# Editing an antibody Fv against the bacterial translation repressor RelE

Target sequence, RelE: MSYTVVLTNPAKKQIRKLPRSVQEQIIFMLEGLSEDPRPYHSTKLVGHQTAWRIKVGQYRVIYDIFDAELVVSVVRAAHRREVYR

Starting Fv, with VH and VL each numbered sequentially: VH: EVQLQESGPGLAKPSQTLSLTCSVTGSSITDDRWNWIRKFPGNKLEYMGYISDSGRTYYNPSLKSQISITRDTSKNHYYLQLNSVTTEDTATYYCARLASGRVTPDVWGTGTTVTVSS VL: DIVLTQSPASLPVSLGQRATISCRASKSLEEFGFYMLHWYQQKPGQPPKPLIYLASILASGVPARFSGSGSGTDFTLNIHPVEEEDAATYYCQHRFFRDTTFGGGTKLEIK

Here is the predicted structure of the unmutated complex.
Amino acid sequence: MSYTVVLTNPAKKQIRKLPRSVQEQIIFMLEGLSEDPRPYHSTKLVGHQTAWRIKVGQYRVIYDIFDAELVVSVVRAAHRREVYR
Amino acid sequence: EVQLQESGPGLAKPSQTLSLTCSVTGSSITDDRWNWIRKFPGNKLEYMGYISDSGRTYYNPSLKSQISITRDTSKNHYYLQLNSVTTEDTATYYCARLASGRVTPDVWGTGTTVTVSS
Amino acid sequence: DIVLTQSPASLPVSLGQRATISCRASKSLEEFGFYMLHWYQQKPGQPPKPLIYLASILASGVPARFSGSGSGTDFTLNIHPVEEEDAATYYCQHRFFRDTTFGGGTKLEIK
């Protein structure tokens, strides 16, 4: 089963601000999610029905998995210390 | 430090099966994605397919009835078979690595030329 | 089924001048907010060598006289100033997921 991976407009904007090497790694990881939305290095977010996280260096990618629709929706990509604004 | 080297018969006859080997040093073929690409006379490139780190394969639809990509992890080799070749399969064949975390292949072999003729 | 059309097929250029190579895609190459279009250089007797990733990012070790631009379906590789070592065939390539397609190539020749 193959999932359709989509990005929200905010997630696209966030990813474009990241370092070039991180952007490339995220593209690679997103391609992988279409075949396996729950790779062994991903983490389900506690308290959420559909939300998952993957680490890319110092950065985190947050996405929702919708198994019935075969959709992965990437909703956020940011440095792990994003709370400092 | 990662090196790839193709080897093959040099010549093949129409209707035969073409078998090529890619020998990999400096990295394990159980990592990354391992590709075959060929260049025709006239300098056109054609992507043929890959074998992944897990051993899953993908083949260009134009070749799917002819192509097989396999590996031998103990030798750190991966292979191309192309069945029922014709003179149109005359080309230089390259193996190439797509490293994890990259968007396009970064290391290529030097290529091996195969001529298919009667 | 994405088709990449390169022009020109052959490009003679004088040393020190600008070479401009075009790649046109049959549909938009935008995925995940990026253009999945790459450029390779292949000199005689050598394997292809990466030049540009994601339309505009220079590969490691590539001189700044190489640049890439474009969006959607229309992409350009520029070389300025052209040096003798740049005589090669240049390919654009699209890769996304399992799909990989090459352009027809442009042979750059020094006059």

All structures and binding effects described here are computed, and none has been measured.

## 1. VL Phe34 to Tyr

Changing VL Phe34 to Tyr, in CDR-L1, leaves predicted binding about the same. The phenylalanine packs against the target's Ile15, Gln23 and Ile27. Tyrosine keeps Gln23 and Ile27, exchanges Ile15 for Arg16, and adds a hydrogen bond to Gln23. The polar gain may simply offset the lost hydrophobic contact. The starting design remains the parent sequence.

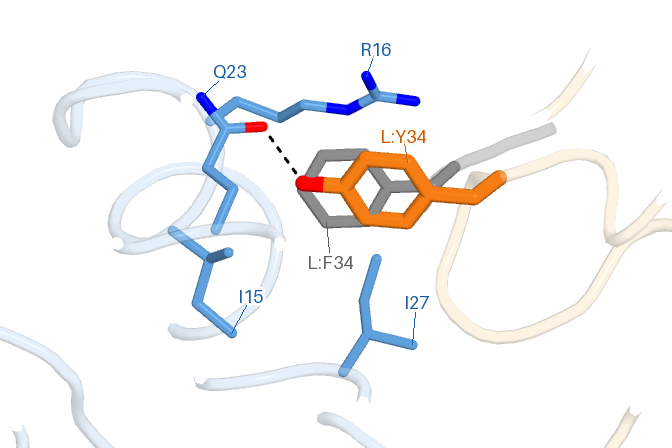
VL Phe34 to Tyr beside Ile15, Arg16, Gln23 and Ile27, with the old side chain gray, the new one orange and target residues blue. In every panel, a dashed line is a polar contact in that particular model; the text counts only contacts that most of the models share.

## 2. VH Tyr50 to Ile

The mutant carrying VH Tyr50 to Ile, in CDR-H2, is predicted to bind better. The tyrosine only grazes the target's Glu35, and isoleucine makes no lasting contact with RelE. The gains appear elsewhere: VH Arg33 packs against target Phe28, VH Tyr58 forms a hydrogen bond with target Glu35, and VH Arg102 packs against target Glu24. Removing the bulky ring may let these residues settle closer. This mutant becomes the parent sequence.

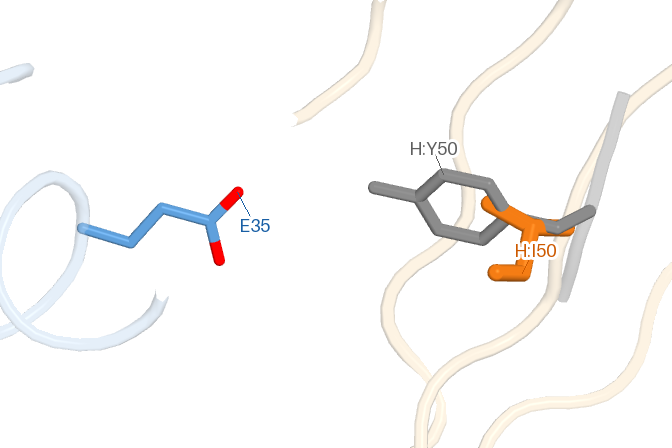
VH Tyr50 to Ile, shown with target Glu35.

## 3. VL Tyr53 to Asn

With the framework edit VL Tyr53 to Asn, the design ranks lower. Tyrosine both packs against the target's Glu24 and forms a hydrogen bond with it, whereas the smaller asparagine keeps only the bond. CDR-H3 also loses its hold on that glutamate, including the salt bridge and packing of VH Arg102 and the backbone hydrogen bond of VH Val103. The ring plausibly helps organize the groups around Glu24. The edit is dropped.

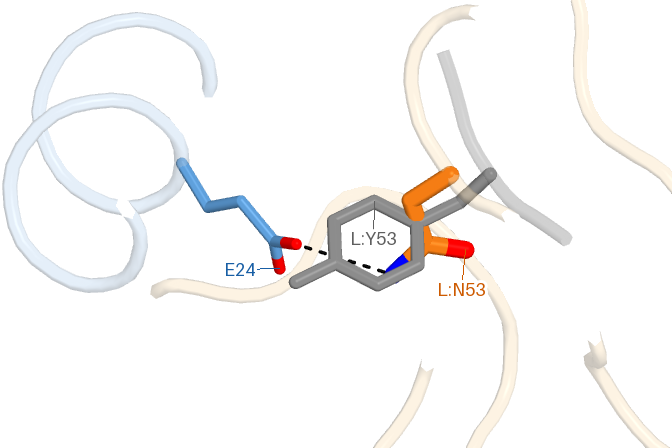
VL Tyr53 to Asn, shown with target Glu24.

## 4. VL Leu54 to Asp

VL Leu54 to Asp, in CDR-L2, is strongly disfavored by the calculation. Leucine lies against the target's Ile27, and aspartate abandons it for a salt bridge with target Arg20. New contacts form with target Phe28 and Val5, but VH Tyr58 loses its bond to target Glu35 and CDR-H3 loosens around target Glu24. Burying a charge costs hydration, and the new ion pair seems a poor substitute for hydrophobic cover over Ile27. Leucine stays.

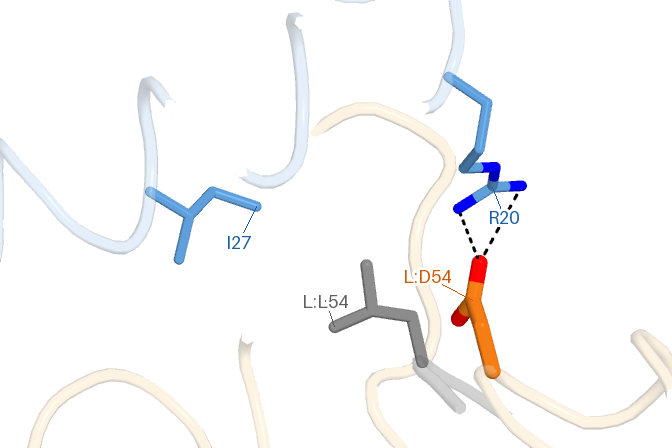
VL Leu54 to Asp, shown with target Arg20 and Ile27.

## 5. VH Gly101 to Val

Replacing VH Gly101 with Val, in CDR-H3, gives a mutant that ranks far lower. Glycine sits in light contact with the target's Glu24, Gln25 and Phe28. Valine packs against Gln25, while VH Arg102 stops packing against target Glu24 and VL Phe34 against target Arg16. A branched side chain may crowd the target helix or restrict a backbone shape that glycine adopts easily. The parent sequence is unchanged.

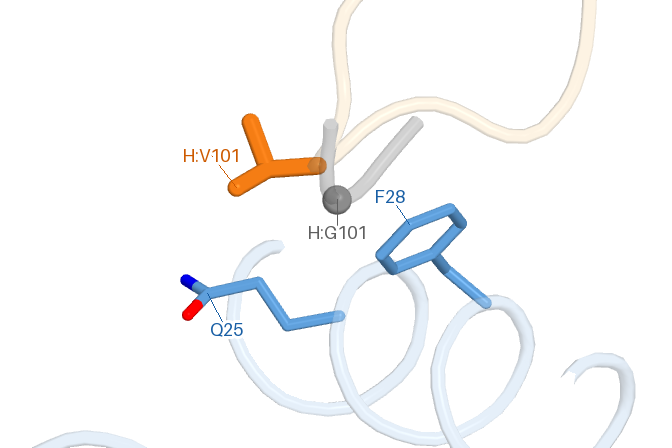
VH Gly101 to Val, shown with target Gln25 and Phe28.

## 6. VL Phe97 to Ile

The calculation favors VL Phe97 to Ile, in CDR-L3. In the parent sequence the ring only brushes the target's Glu31 and Ser34. Isoleucine packs against Glu31 and restores a backbone hydrogen bond to it that was present in the starting design. The more compact side chain probably lets the loop approach the helix. This edit joins VH Ile50 in the parent sequence.

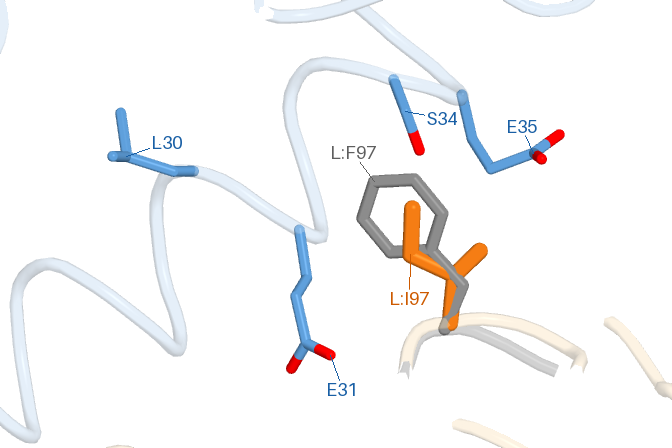
VL Phe97 to Ile, shown with target Leu30, Glu31, Ser34 and Glu35.

## 7. VL Leu54 to Arg

The VL Leu54 to Arg mutant is predicted to bind far worse. Arginine forms a hydrogen bond with the target's Gln23 and a salt bridge with its Glu24, but leaves Ile27 and brings a positive charge close to Arg20. VH Arg33 gains a salt bridge with target Glu31, while VL Phe96 stops packing there and CDR-H3 again loosens around target Glu24. Since both charges fare badly at this position, the shared loss of nonpolar packing is a likelier cause than repulsion alone. The edit is discarded.

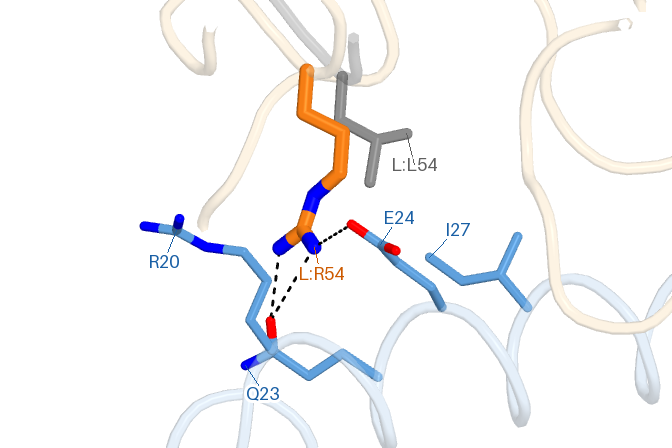
VL Leu54 to Arg, shown with target Arg20, Gln23, Glu24 and Ile27.

## 8. VL Arg98 to Lys

VL Arg98 to Lys, in CDR-L3, ranks about level with the parent sequence. Arginine makes a hydrogen bond to the target's Ser2 and a salt bridge to its Glu35, and lysine sustains neither. The packing of VH Arg102 and the backbone bond of VH Val103 at target Glu24 also disappear. The contacts do not explain the unchanged ranking, and it cautions against blaming those same CDR-H3 losses for other outcomes. The edit is not adopted here.

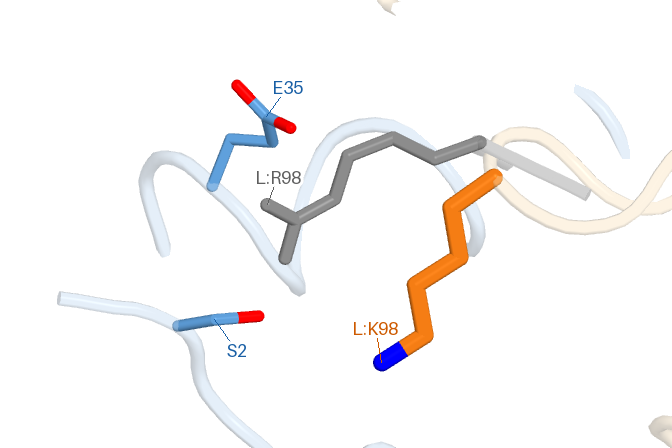
VL Arg98 to Lys, shown with target Ser2 and Glu35.

## 9. VH Ala99 to Val, VH Gly101 to Phe and VL Phe32 to Val

Together, VH Ala99 to Val, VH Gly101 to Phe and VL Phe32 to Val rank far lower. The mutant cannot be placed reliably on RelE, so its contacts are unknown. In the parent sequence, the small VH Ala99 and Gly101 skim the target's Phe28, while VL Phe32 in CDR-L1 covers a hydrophobic patch of target Val5, Leu7, Ile27 and Leu30. Crowding CDR-H3 and uncovering that patch could each do harm, but the effects cannot be separated. None of the edits is kept.

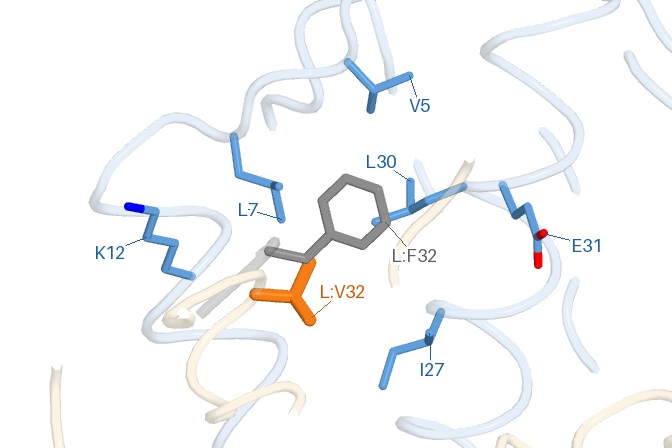
VL Phe32 to Val, shown with target Val5, Leu7, Lys12, Ile27, Leu30 and Glu31.

## 10. VL Ile97 to Val

Shortening VL Ile97 to Val has little effect on predicted binding. Valine preserves both the packing and the backbone hydrogen bond at the target's Glu31. A compact, branched side chain appears sufficient, with isoleucine's extra carbon adding little. The parent sequence keeps isoleucine.

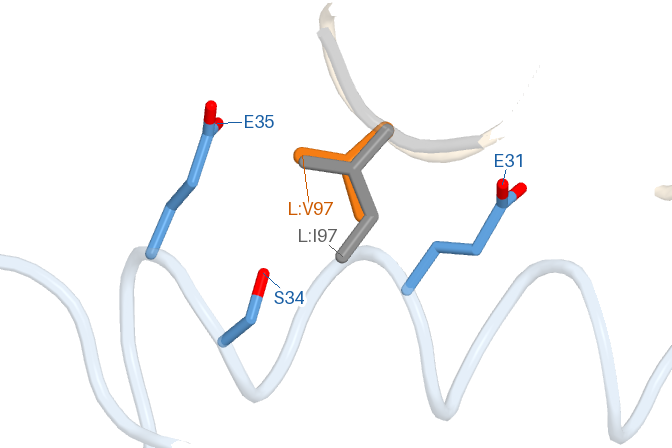
VL Ile97 to Val, shown with target Glu31, Ser34 and Glu35.

## 11. VL Arg95 to Glu, Ile97 to Leu and Arg98 to Leu

The CDR-L3 combination of VL Arg95 to Glu, Ile97 to Leu and Arg98 to Leu is heavily disfavored by the calculation. No dependable binding arrangement emerges. In the parent sequence, VL Arg95 and Ile97 engage the target's Glu31, and VL Arg98 reaches its Ser2 and Glu35. Removing the positive charges and adding a negative one plausibly mismatches this acidic surface, although no edit is isolated. All three are set aside.

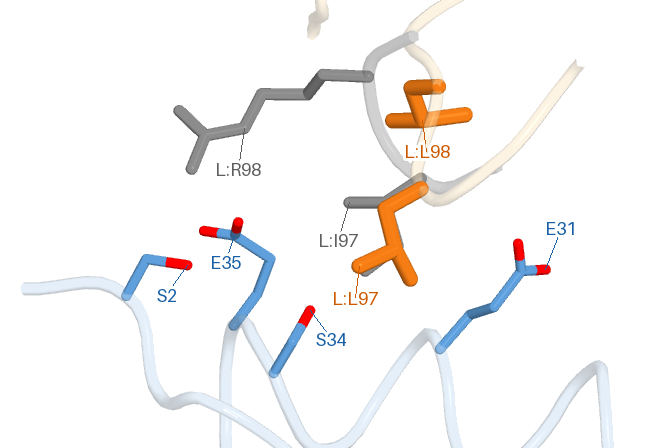
VL Ile97 to Leu and Arg98 to Leu, overlaid on the parent sequence's pose, with target Ser2, Glu31, Ser34 and Glu35.

## 12. VL Gly33 to Gln, Tyr53 to Arg and Leu54 to Val

A mutant combining VL Gly33 to Gln, Tyr53 to Arg and Leu54 to Val is predicted to bind much worse. In CDR-L1, glutamine replaces glycine's backbone bond to the target's Arg16 with packing and hydrogen bonds at target Lys12 and Arg16. VL Arg53 keeps the packing on target Glu24 and adds a salt bridge, and VL Val54 still meets target Ile27. VH Arg102 and VL Phe34 lose some packing, but these largely attractive contacts do not account for so large a drop. The parent sequence stands.

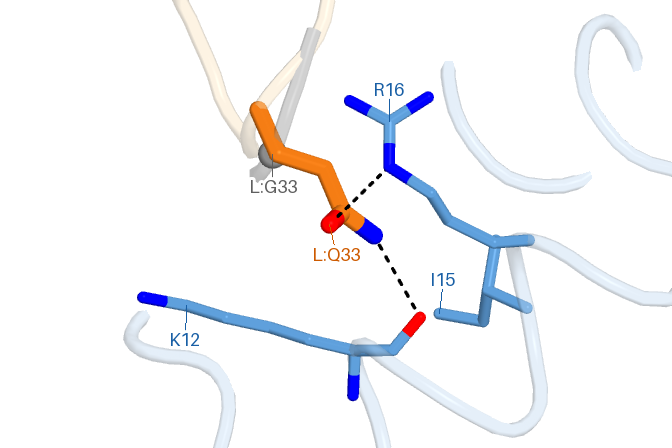
VL Gly33 to Gln, shown with target Lys12, Ile15 and Arg16.

## 13. VH Gly101 to Val

Made in the parent sequence that now carries VL Ile97, VH Gly101 to Val again ranks far lower. Valine packs against the target's Gln25 as before. This time the losses are backbone hydrogen bonds, from VH Val103 to target Glu24 and from VL Ile97 to target Glu31. The same outcome with different secondary losses suggests that the loop itself accommodates valine poorly. Glycine is retained.

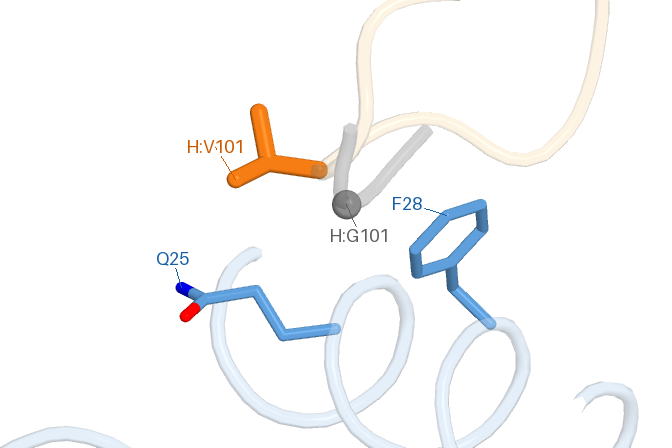
VH Gly101 to Val, shown with target Gln25 and Phe28.

## 14. VL Arg95 to Lys

The calculation is essentially indifferent to VL Arg95 to Lys. Lysine maintains the salt bridge with the target's Glu31, which suggests that a positive charge on a long side chain matters more than arginine's particular shape. The parent sequence keeps arginine.

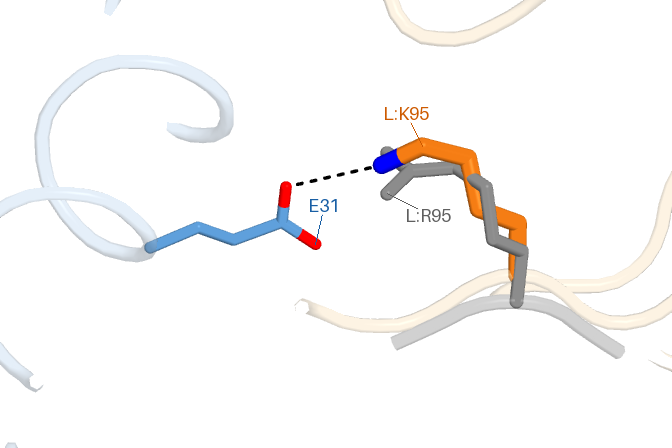
VL Arg95 to Lys, shown with target Glu31.

## 15. VL Gly33 to Glu

On its own, VL Gly33 to Glu is predicted to bind far worse. Glutamate packs against the target's Lys12 and Arg16 and forms salt bridges with both, yet the backbone bond to Arg16 is gone. VL Phe34 also stops packing against target Arg16, and VL Arg98 loses its bridge to target Glu35. As with glutamine in mutant 12, a long side chain may disturb a loop shape that depends on glycine, whatever polar contacts it offers. The edit is not carried forward.

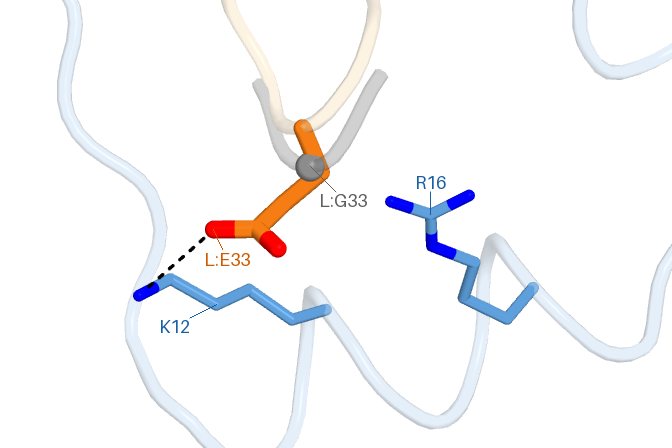
VL Gly33 to Glu, shown with target Lys12 and Arg16.

## 16. VH Thr104 to Met, VL Ile57 to Asn and VL Arg98 to Lys

With VH Thr104 to Met, VL Ile57 to Asn and VL Arg98 to Lys, the design ranks higher. In CDR-L2, asparagine keeps isoleucine's packing against the target's Arg20 and adds a hydrogen bond, as suits a polar group beside a charged one. Neither residue at VH position 104 in CDR-H3 steadily touches RelE. VL Lys98 again gives up target Ser2 and Glu35, and VL Phe34 loses its packing on target Arg16. The lysine edit made little difference alone, and the new bond is a plausible source of the gain, but an indirect effect of methionine cannot be excluded. All three edits enter the parent sequence.

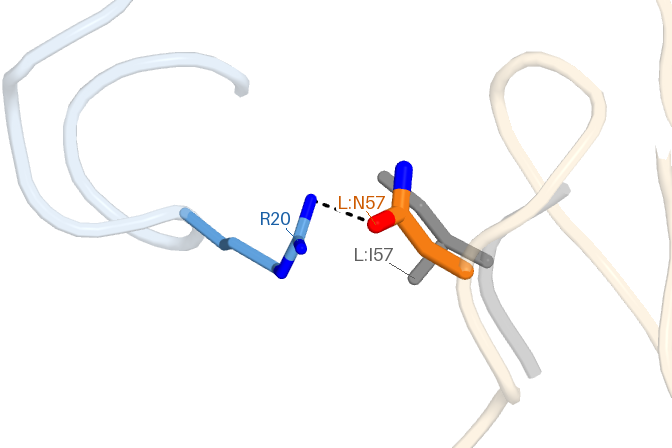
VL Ile57 to Asn, shown with target Arg20.

## 17. VH Arg102 to Lys, VL Leu54 to Phe and VL Arg95 to Phe

The set of VH Arg102 to Lys, VL Leu54 to Phe and VL Arg95 to Phe is disfavored by the calculation. VH Lys102 keeps the salt bridge to the target's Glu24 without the packing, VL Phe54 still covers target Ile27, and VL Phe95 forfeits the bridge to target Glu31. VH gains contacts at target Phe28 and Glu35, while the hydrogen bonds from VH Val103 to target Glu24 and VL Asn57 to target Arg20 vanish. The lost charge pairing may contribute, though no single edit can be blamed. The parent sequence is retained.

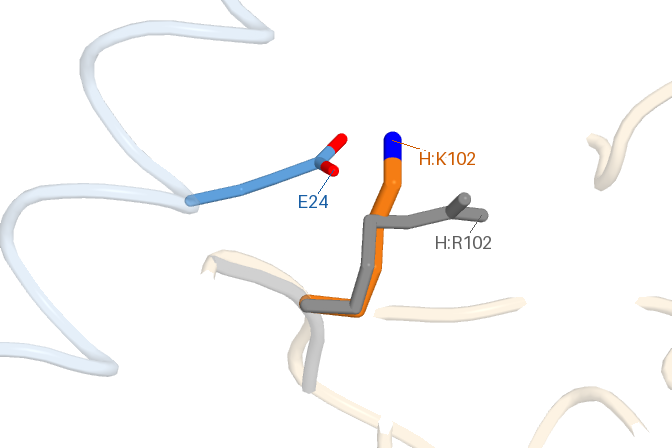
VH Arg102 to Lys, shown with target Glu24.

## The final design and what RelE asks of a binder

The best design is mutant 16, which ranks far higher than the start and has a confidently predicted interface. It carries VH Tyr50 to Ile and Thr104 to Met, with VL Ile57 to Asn, Phe97 to Ile and Arg98 to Lys.

Final sequence: VH: EVQLQESGPGLAKPSQTLSLTCSVTGSSITDDRWNWIRKFPGNKLEYMGIISDSGRTYYNPSLKSQISITRDTSKNHYYLQLNSVTTEDTATYYCARLASGRVMPDVWGTGTTVTVSS VL: DIVLTQSPASLPVSLGQRATISCRASKSLEEFGFYMLHWYQQKPGQPPKPLIYLASNLASGVPARFSGSGSGTDFTLNIHPVEEEDAATYYCQHRFIKDTTFGGGTKLEIK

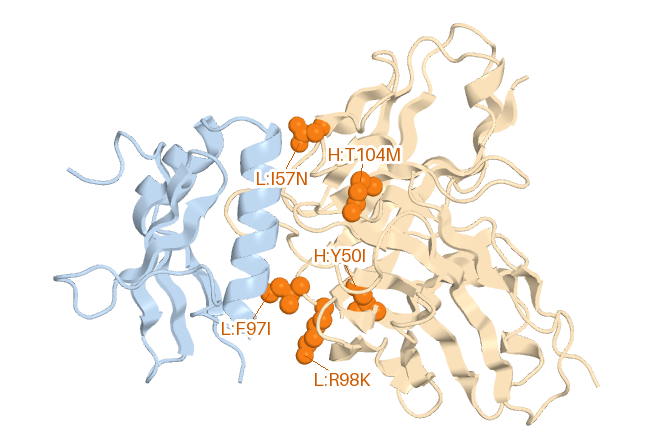
The final complex, with the target pale blue, the binder pale orange and the side chains that differ from the start as orange spheres.

The predictions favor nonpolar cover over the target's hydrophobic face. VL Phe34, Met36 and Leu54 and VH Val103 surround target Ile27, while VL Phe32 reaches the target's strand residues Val5 and Leu7 and its helical Leu30. VH Arg33 and Ser100 lie against target Phe28.

The acidic helix positions are met by positive side chains: VH Arg102 at target Glu24, VL Arg95 or lysine at target Glu31, and VH Arg56 at target Glu35. Close packing supports these pairs, with a tyrosine at VL 53 against Glu24 and a compact isoleucine or valine at VL 97 against Glu31. Isoleucine is preferred to tyrosine at VH 50, and asparagine at VL 57 fits target Arg20, though its own contribution is untested.

The predictions disfavor either charge at VL 54, asparagine at VL 53, and the larger residues tried in place of VL Gly33 and VH Gly101. On this surface, a new salt bridge is not expected to repay the loss of hydrophobic packing or of a loop glycine.